# Tuning a minibinder against an mRNA-degrading endonuclease

The surface covered by this binder was a largely hydrophobic patch on a bacterial mRNA-degrading endonuclease. It took in two helical stretches, parts of the β-strands and the adjoining loops, with a few polar and charged side chains among the greasy ones. The binder, 94 residues long, lay against it with two helices.

Target sequence: MTRNSAYLPDSGDIVWLFLDPTLGHEQSGRRPALVLTSRVFTMHTGLAVICPITSKIKGKPFEIVLERTKTHGAVLPIHVRSVDIVARKLQFIERMPDAILEKTVQAVKVIIATA

Starting binder: DKEAKEFRKAYYESKAKLRKGFGESDADEVILNVKLGGNPIKIKVKRDRKKKRFEITEISAKEKLSPEVRQLLRYVVFPIKVILFQLRLAALES

A model of the two together, with the target as the first chain:
Amino acid sequence: MTRNSAYLPDSGDIVWLFLDPTLGHEQSGRRPALVLTSRVFTMHTGLAVICPITSKIKGKPFEIVLERTKTHGAVLPIHVRSVDIVARKLQFIERMPDAILEKTVQAVKVIIATA
Amino acid sequence: DKEAKEFRKAYYESKAKLRKGFGESDADEVILNVKLGGNPIKIKVKRDRKKKRFEITEISAKEKLSPEVRQLLRYVVFPIKVILFQLRLAALES
């Protein structure tokens, strides 16, 4: 249910992705992620395609280090996934600079390319 | 929203079928039957053992699809490709 102000993520949004609860006293578990799909996509599908952002930069291929953002870390295109926005809460943090979004989209295109 | 609910149903059914066929059963082909805007659509996905990946090789419908349904089809292809990529990663680890 999306009754709570009906946030529909848009391409370039950095969001909190809230993990499933495990135990009541544990950290709730949330991870930052970059939204790749448009608001229009989400309106029609109920889904958003996202890439997680890690604070632990390892210098691996396709790590895209964030610059000029409040969120620290690197986008991980190799961990791209679809999220059901009815089942998982997404909360807006900030807009990603266009250059980083473009780099991430190109990396994902390479990663998921089929012949 | 009825359209988004239909889409999520197609997504979850496709995800389950791909995981069962390619992940669990080592199949060479999975046929996805999805309904978009009330139109039955068949999506054929094949395993390419030489390139160690999965490819959408055919998308067919019995009737001409409206521009709106064609856009929904483009939307469903992206999440399917994401699933296929994750299955490819799992296969490469083995």
């Amino acid at each position: 249910m999306t009754r709570n102000s009906a946030y529909l993520p848009d391409s370039g949004d950095i969001v909190w992705l809230f993990l499933d609860p495990t135990l009541g006293h544990e950290q709730s578990g949330r991870r930052p992620a970059l939204v790749l799909t448009s608001r229009v996509f989400t309106m029609h599908t109920g889904l958003a395609v996202i890439c997680p952002i890690t604070s632990k930069i390892k210098g691996k291929p396709f790590e895209i280090v964030l610059e000029r953002t409040k969120t620290h870390g690197a986008v991980l295109p190799i961990h791209v996934r679809s999220v059901d926005i009815v089942a998982r809460k997404l909360q807006f943090i900030e807009r990603m600079p266009d250059a980083i979004l473009e780099k991430t989209v190109q990396a994902v295109k390479v990663i998921i390319a089929t012949a | 929203d009825k359209e988004a609910k239909e889409f999520r149903k197609a997504y979850y059914e496709s995800k389950a079928k791909l995981r069962k066929g390619f992940g669990e059963s080592d199949a060479d082909e999975v046929i996805l039957n999805v309904k978009l805007g009330g139109n039955p659509i068949k999506i054929k996905v094949k395993r390419d053992r030489k390139k160690k990946r999965f490819e959408i090789t055919e998308i067919s419908a019995k009737e001409k699809l409206s521009p709106e349904v064609r856009q929904l089809l483009r939307y469903v292809v992206f999440p399917i490709k994401v699933i296929l990529f994750q299955l490819r990663l799992a296969a490469l680890e083995s």

The structures and outcomes described here were all computed, and none was measured in an assay.

In the starting model, the binder's first helix met the target from His44 to Leu47 and around Asp84. Its second helix reached from the target's Phe41 and His44 across to Ile78, Val80, Ile111 and Ile112. In each round a script mutated the best design so far, called the parent, and the variant was compared with that parent.

Round 1. E55Q+L72F probably left the binder holding the target less tightly, going by the prediction. On the binder's second helix, Phe72 rested against the target's His44 just as Leu72 had. On its third strand, Glu55 had made no lasting contact, and Gln55 only grazed the target's Thr114 and Ala115. These contacts did not explain the decline, and the starting design remained the parent.

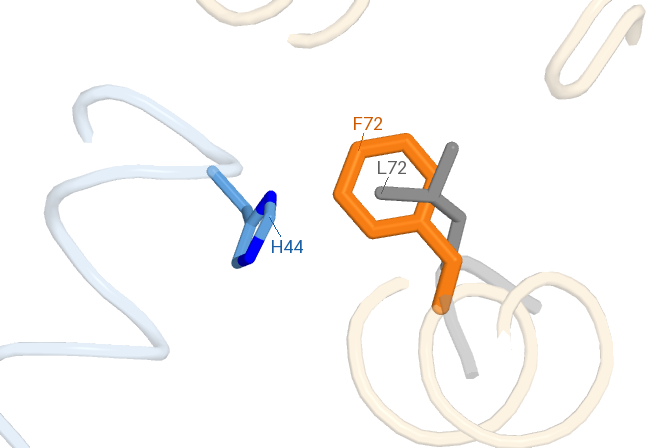
L72F beside the target's His44, with the old side chain in gray, the new one in orange and the target residue in blue. Each close-up shows one of several predicted models, with close polar atoms joined by dashes; the text counts only contacts that most of the models share.

Round 2. The predicted outcome of F85A+R88E was a much less stable complex. Phe85, on the binder's second helix, had spread its ring over the target's Ile78, Val80, Ile111 and Ile112, whereas alanine just reached Ile112. The binder's Phe7 also lost the target's Leu47, and its Phe78 lost Val108. Binder position 88 had no regular partner before or after, so uncovering the hydrophobic cluster seemed the likelier cause, although the charge reversal could not be excluded.

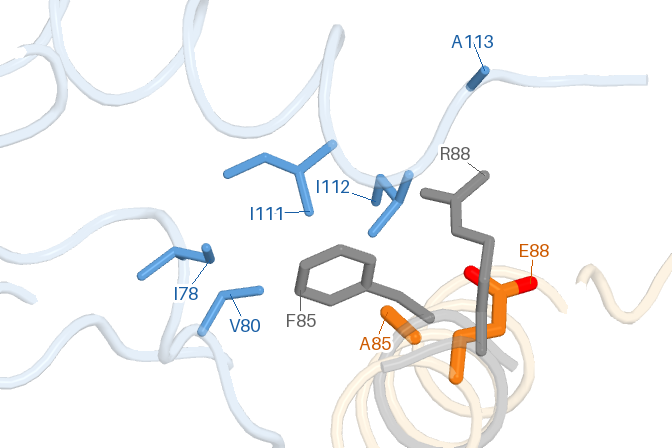
F85A+R88E with the target's Ile78, Val80, Ile111, Ile112 and Ala113.

Round 3. A4V+R8Y in the binder greatly weakened predicted binding. In the parent's first helix, Ala4 sat against the target's Thr45, while Arg8 lay along Gly46, Leu47 and Val86 and formed a salt bridge with Asp84. The variant could not be placed reliably on the target, leaving its contacts unknown. Tyrosine cannot supply arginine's positive charge, and valine is bulkier than alanine and less suited to a helix, so either mutation may have contributed.

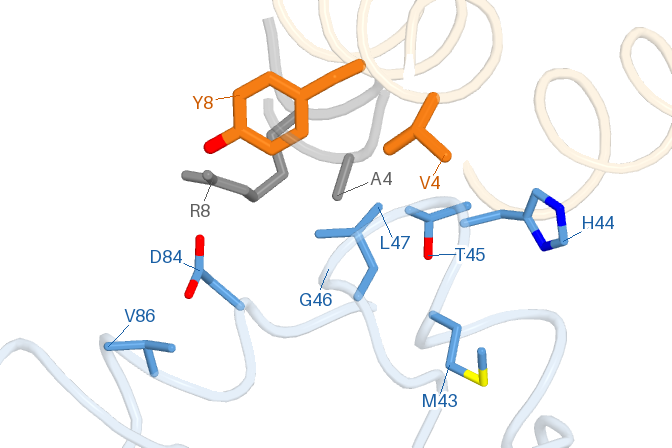
A4V+R8Y with the target's Met43 through Leu47, Asp84 and Val86.

Round 4. For R8K+Y75R, the computed call was that binding went sharply down. The binder's Lys8 kept the salt bridge to the target's Asp84 but no longer reached Val86. On the second helix, Arg75 met the same target residues as Tyr75 had: Phe41, His44 and Thr45. Elsewhere, the binder's Tyr12 let go of Asp84 and its Leu72 left His44, while its Phe85 picked up Ala115. Keeping the salt bridge was evidently not enough. Lysine's shorter reach, or a charge where an aromatic ring had been, may have unsettled the neighbouring contacts.

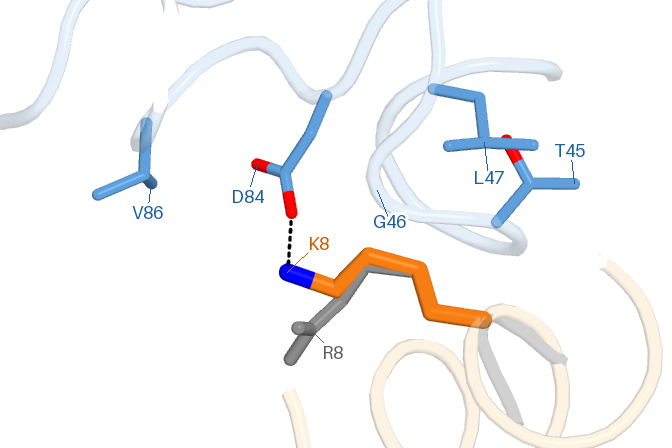
R8K with the target's Thr45, Gly46, Leu47, Asp84 and Val86.

Round 5. When the binder took on Y12N, its expected engagement with the target was severely impaired. Tyr12, on the first helix, had both hydrogen-bonded to the target's Asp84 and pressed against it. Asparagine kept only the hydrogen bond. The binder's Glu3 also stopped leaning on the target's His44, and its Phe85 gained Ala115. This single mutation suggested that the surface supplied by the tyrosine ring mattered in addition to the polar link.

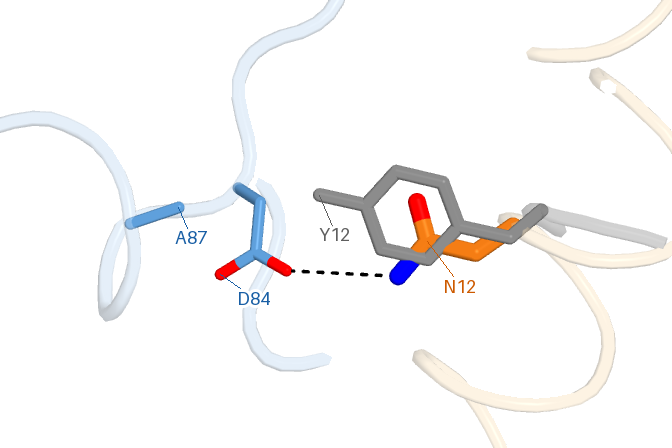
Y12N with the target's Asp84 and Ala87.

Round 6. F7L+L72Q probably left the binder with a far looser hold, as modelled. The binder's Phe7 had covered the target's Thr45 and Leu47 from the first helix, and its Leu72 had touched His44 from the second. No dependable arrangement of the complex emerged for the variant. Both mutations reduced nonpolar surface on the same stretch of target, a plausible cost that could not be assigned to either alone.

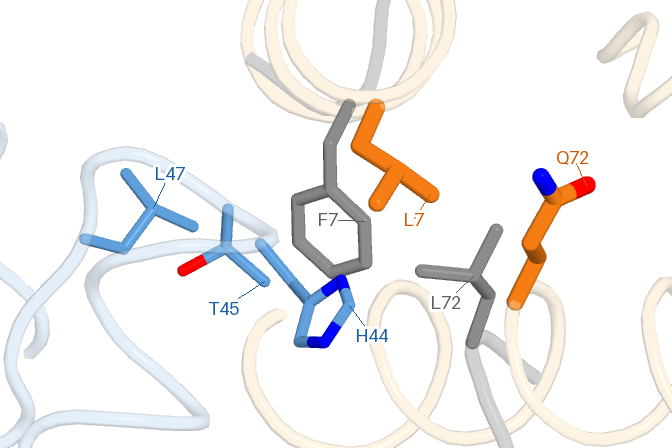
F7L+L72Q with the target's His44, Thr45 and Leu47.

Round 7. The computed outcome of F78Y was a destabilized complex. Phe78, on the binder's second helix, had nestled among the target's Thr37, Val49, Val108 and Ile112, and tyrosine kept all of these but Val108. Its one addition is a hydroxyl group, which is costly to take out of water without a hydrogen-bonding partner. That group may have been a poor match for this mostly nonpolar site.

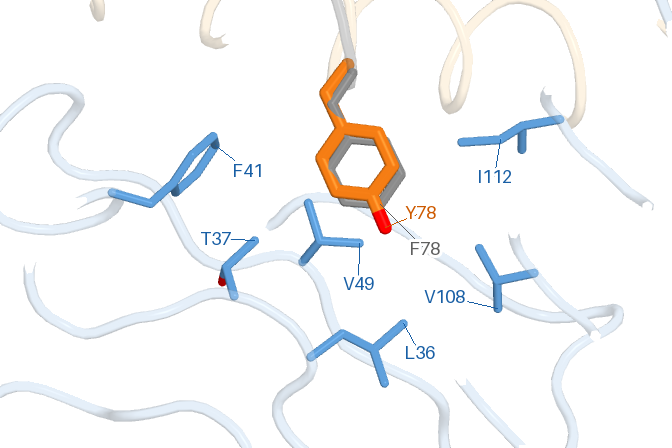
F78Y with the target's Leu36, Thr37, Phe41, Val49, Val108 and Ile112.

Round 8. K81L in the binder weakened modelled binding by a wide margin. Lys81, on the second helix, had lain against the target's Ile112, and with leucine there the binder found no convincing position on the target. Leucine would ordinarily suit an isoleucine neighbour, so the contact offered no explanation. Lysine's pairing of a flexible hydrocarbon stem with a charged tip may have mattered.

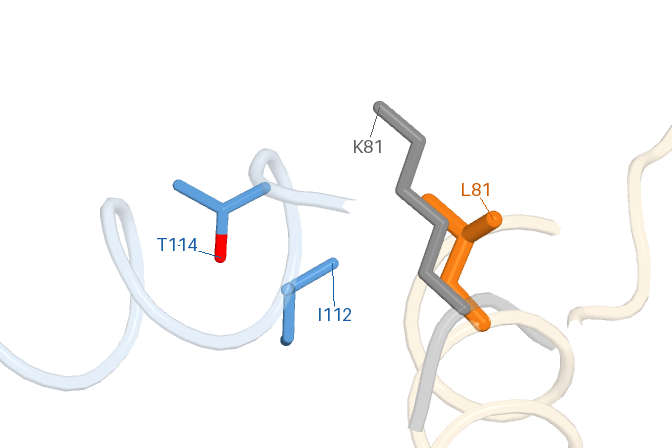
K81L with the target's Ile112 and Thr114.

Round 9. The call for F7W+F85R was a steep fall in predicted binding. The binder's Phe7 had rested on the target's Thr45 and Leu47, and its Phe85 on the cluster of Ile78, Val80, Ile111 and Ile112. The variant's placement was too uncertain to show new contacts. A charged arginine could have been unwelcome in that cluster, or tryptophan too large at position 7, but the pair did not separate these ideas.

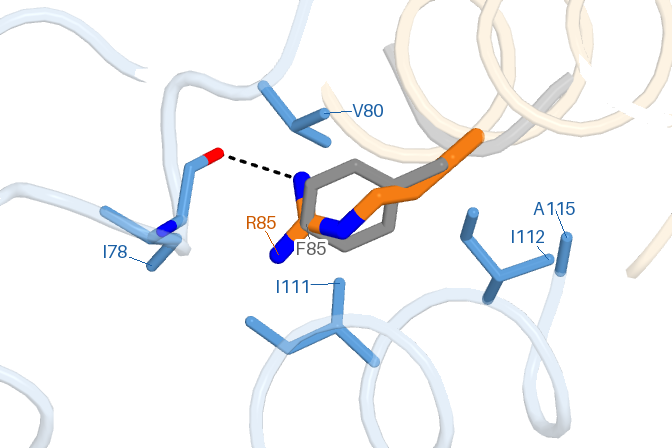
F85R with the target's Ile78, Val80, Ile111, Ile112 and Ala115.

Round 10. With F78M, the binder's engagement was predicted to be roughly preserved. Methionine stayed against the target's Thr37 and Val49 while giving up Val108 and Ile112. The binder's Leu89 gained the target's Ile78, and its Leu72 lost His44. Since methionine shed more contacts than tyrosine yet fared better, staying nonpolar seemed more important here than keeping a ring. The starting design continued as the parent.

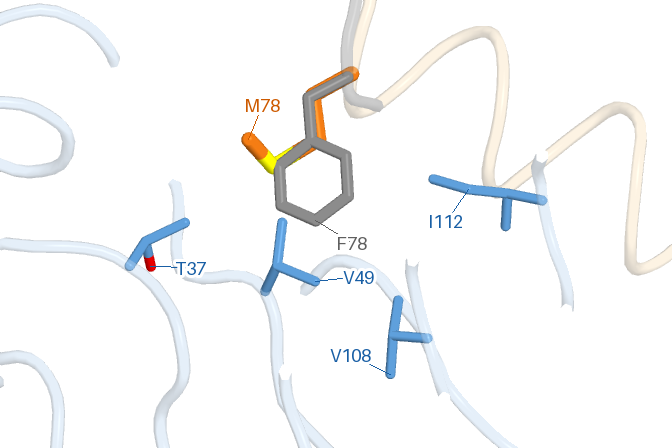
F78M with the target's Thr37, Val49, Val108 and Ile112.

Round 11. By the prediction, Y11R+F54I probably left the binder attached much less tightly. Tyr11, on its first helix, had sat over the target's Leu47 and Ser82, whereas Phe54, on its third strand, had no consistent target contact. The variant gave no trustworthy bound structure. Arginine may have been a poor cover for Leu47, though replacing Phe54 could also have disturbed the binder's own fold.

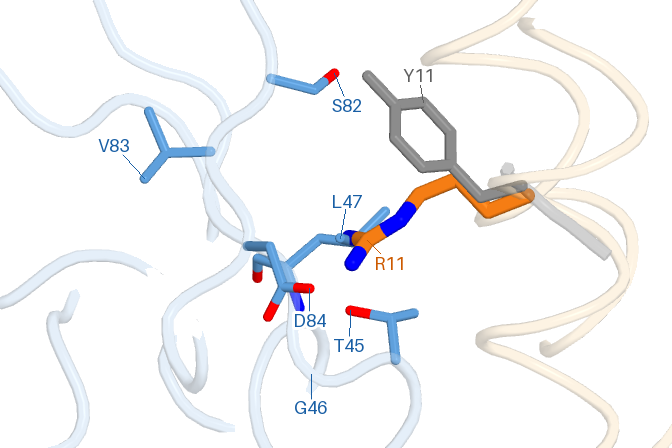
Y11R laid onto the parent's pose, with the target's Thr45 through Leu47 and Ser82 through Asp84.

Round 12. The predicted outcome of F85H was a more stable complex. Histidine kept phenylalanine's contacts with the target's Ile78, Ile111 and Ile112, dropped Val80, and added a hydrogen bond to the backbone of Ile78. The binder's Leu89 also settled against Ile78. Even a hydrophobic loop has polar backbone groups, and histidine plausibly satisfied one while still offering a flat ring to the side chains around it. This variant became the parent.

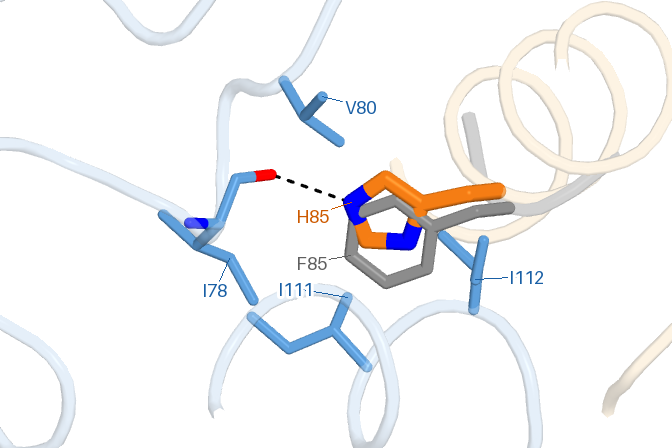
F85H with the target's Ile78, Val80, Ile111 and Ile112.

Round 13. R8Y+F78L in the binder drastically weakened computed binding. In the new parent, Arg8 touched the target's Gly46 and Val86 and both touched and salt-bridged Asp84, while Phe78 met Thr37, Val49 and Ile112. Where the variant sat could not be established. Both designs carrying R8Y had now fared badly, which pointed toward the loss of arginine, but each had a second mutation. Leucine's own effect at position 78 stayed unknown.

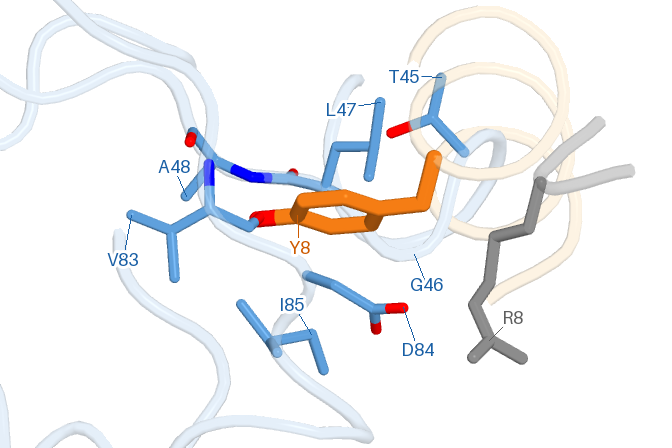
R8Y laid onto the parent's pose, with the target's Thr45 through Ala48 and Val83 through Ile85.

Round 14. Y11W+P79V probably left the binder gripping the target more tightly, as modelled. Trp11 retained tyrosine's contacts with the target's Leu47 and Ser82 and extended to Val83. On the second helix, Pro79 had pressed on the target's Phe41 and Leu47, while Val79 only brushed those two, Val49 and Ser82. The binder's Arg8 regained Leu47, its Phe78 traded Thr37 for Phe41, and its Val82 lost Val80. The larger ring may have covered the target's strand better, and removing proline may have relaxed the helix. Neither was tested alone, and both joined F85H in the new parent.

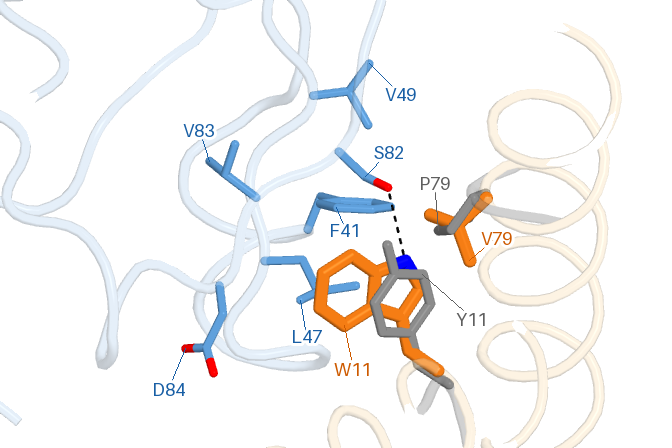
Y11W+P79V with the target's Phe41, Leu47, Val49, Ser82, Val83 and Asp84.

Round 15. The computed outcome of R53E was a complex of about unchanged stability. Arg53, on the binder's third strand, had only skimmed the target's Thr114, and glutamate made no persistent contact. The binder's Arg8 lost its close packing against the target's Asp84 but not the salt bridge. Position 53 seemed too peripheral for a charge reversal to matter, and the parent was kept.

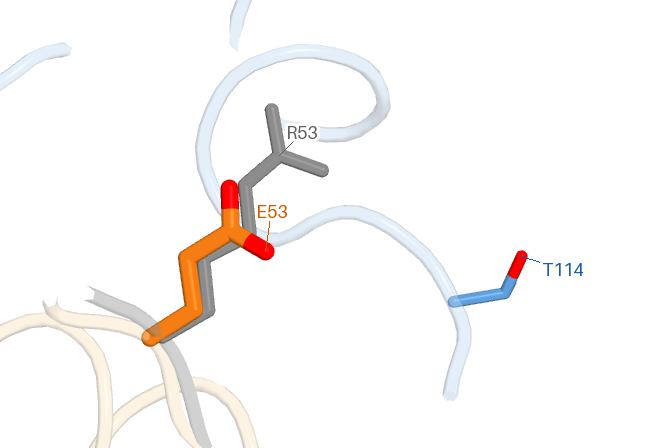
R53E with the target's Thr114.

Round 16. R53H in the binder left predicted binding about as it was. Where arginine had made glancing contact with the target's Thr114, histidine rested against it and hydrogen-bonded to its backbone. At the edge of an interface, such a bond may do little more than replace one with water. The mutation was not carried forward.

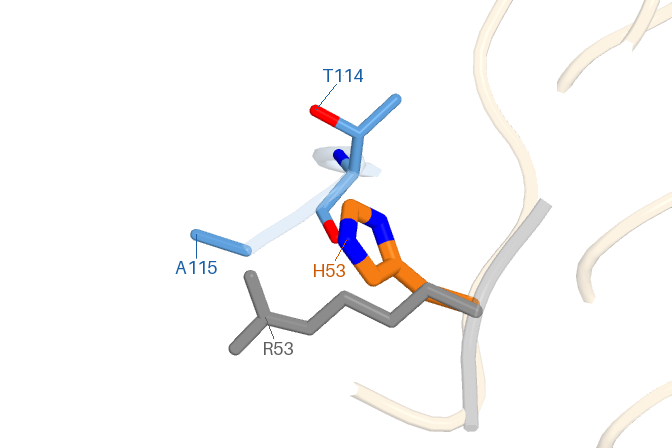
R53H with the target's Thr114 and Ala115.

The best design overall came from round 14 and carried Y11W+P79V+F85H. It was predicted to bind far better than the starting design, with a confidently modelled interface.

Final binder: DKEAKEFRKAWYESKAKLRKGFGESDADEVILNVKLGGNPIKIKVKRDRKKKRFEITEISAKEKLSPEVRQLLRYVVFVIKVILHQLRLAALES

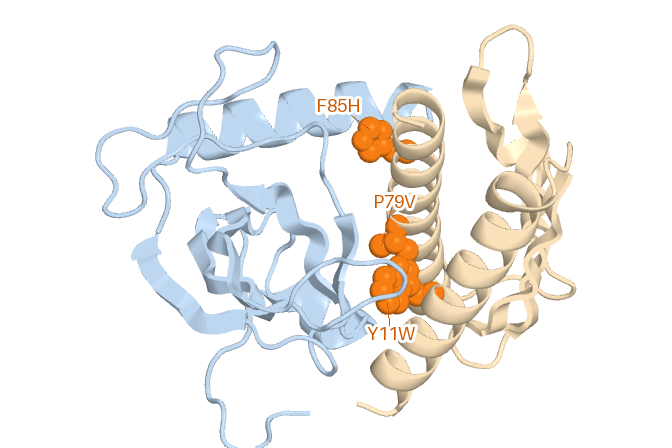
The final complex, with the target in pale blue, the binder in pale orange and the side chains changed by Y11W+P79V+F85H as orange spheres.

On the binder's first helix, the predictions favored Arg8 and Tyr12 working together on the target's Asp84, supplying a salt bridge, a hydrogen bond and close packing. They also favored aromatic cover for the target's Leu47, from Phe7 and from a large ring at position 11, where tryptophan did best in combination with Val79.

On the second helix, they favored a nonpolar phenylalanine or methionine at position 78 against the target's Val49, lysine at 81 beside Ile112, and a ring at 85, preferably a histidine able to bond to the backbone of the target's Ile78. The binder's Tyr75 remained over the target's Phe41, His44 and Thr45, though it was never changed alone.

The clearest things to avoid were shrinking binder position 12 to asparagine, adding a hydroxyl at 78 and putting leucine at 81. Paired mutations warned, less specifically, against replacing Phe7 or Arg8, cutting position 85 down to alanine, or swapping interface rings for arginine. An extra hydrogen bond from peripheral position 53 brought no clear predicted gain.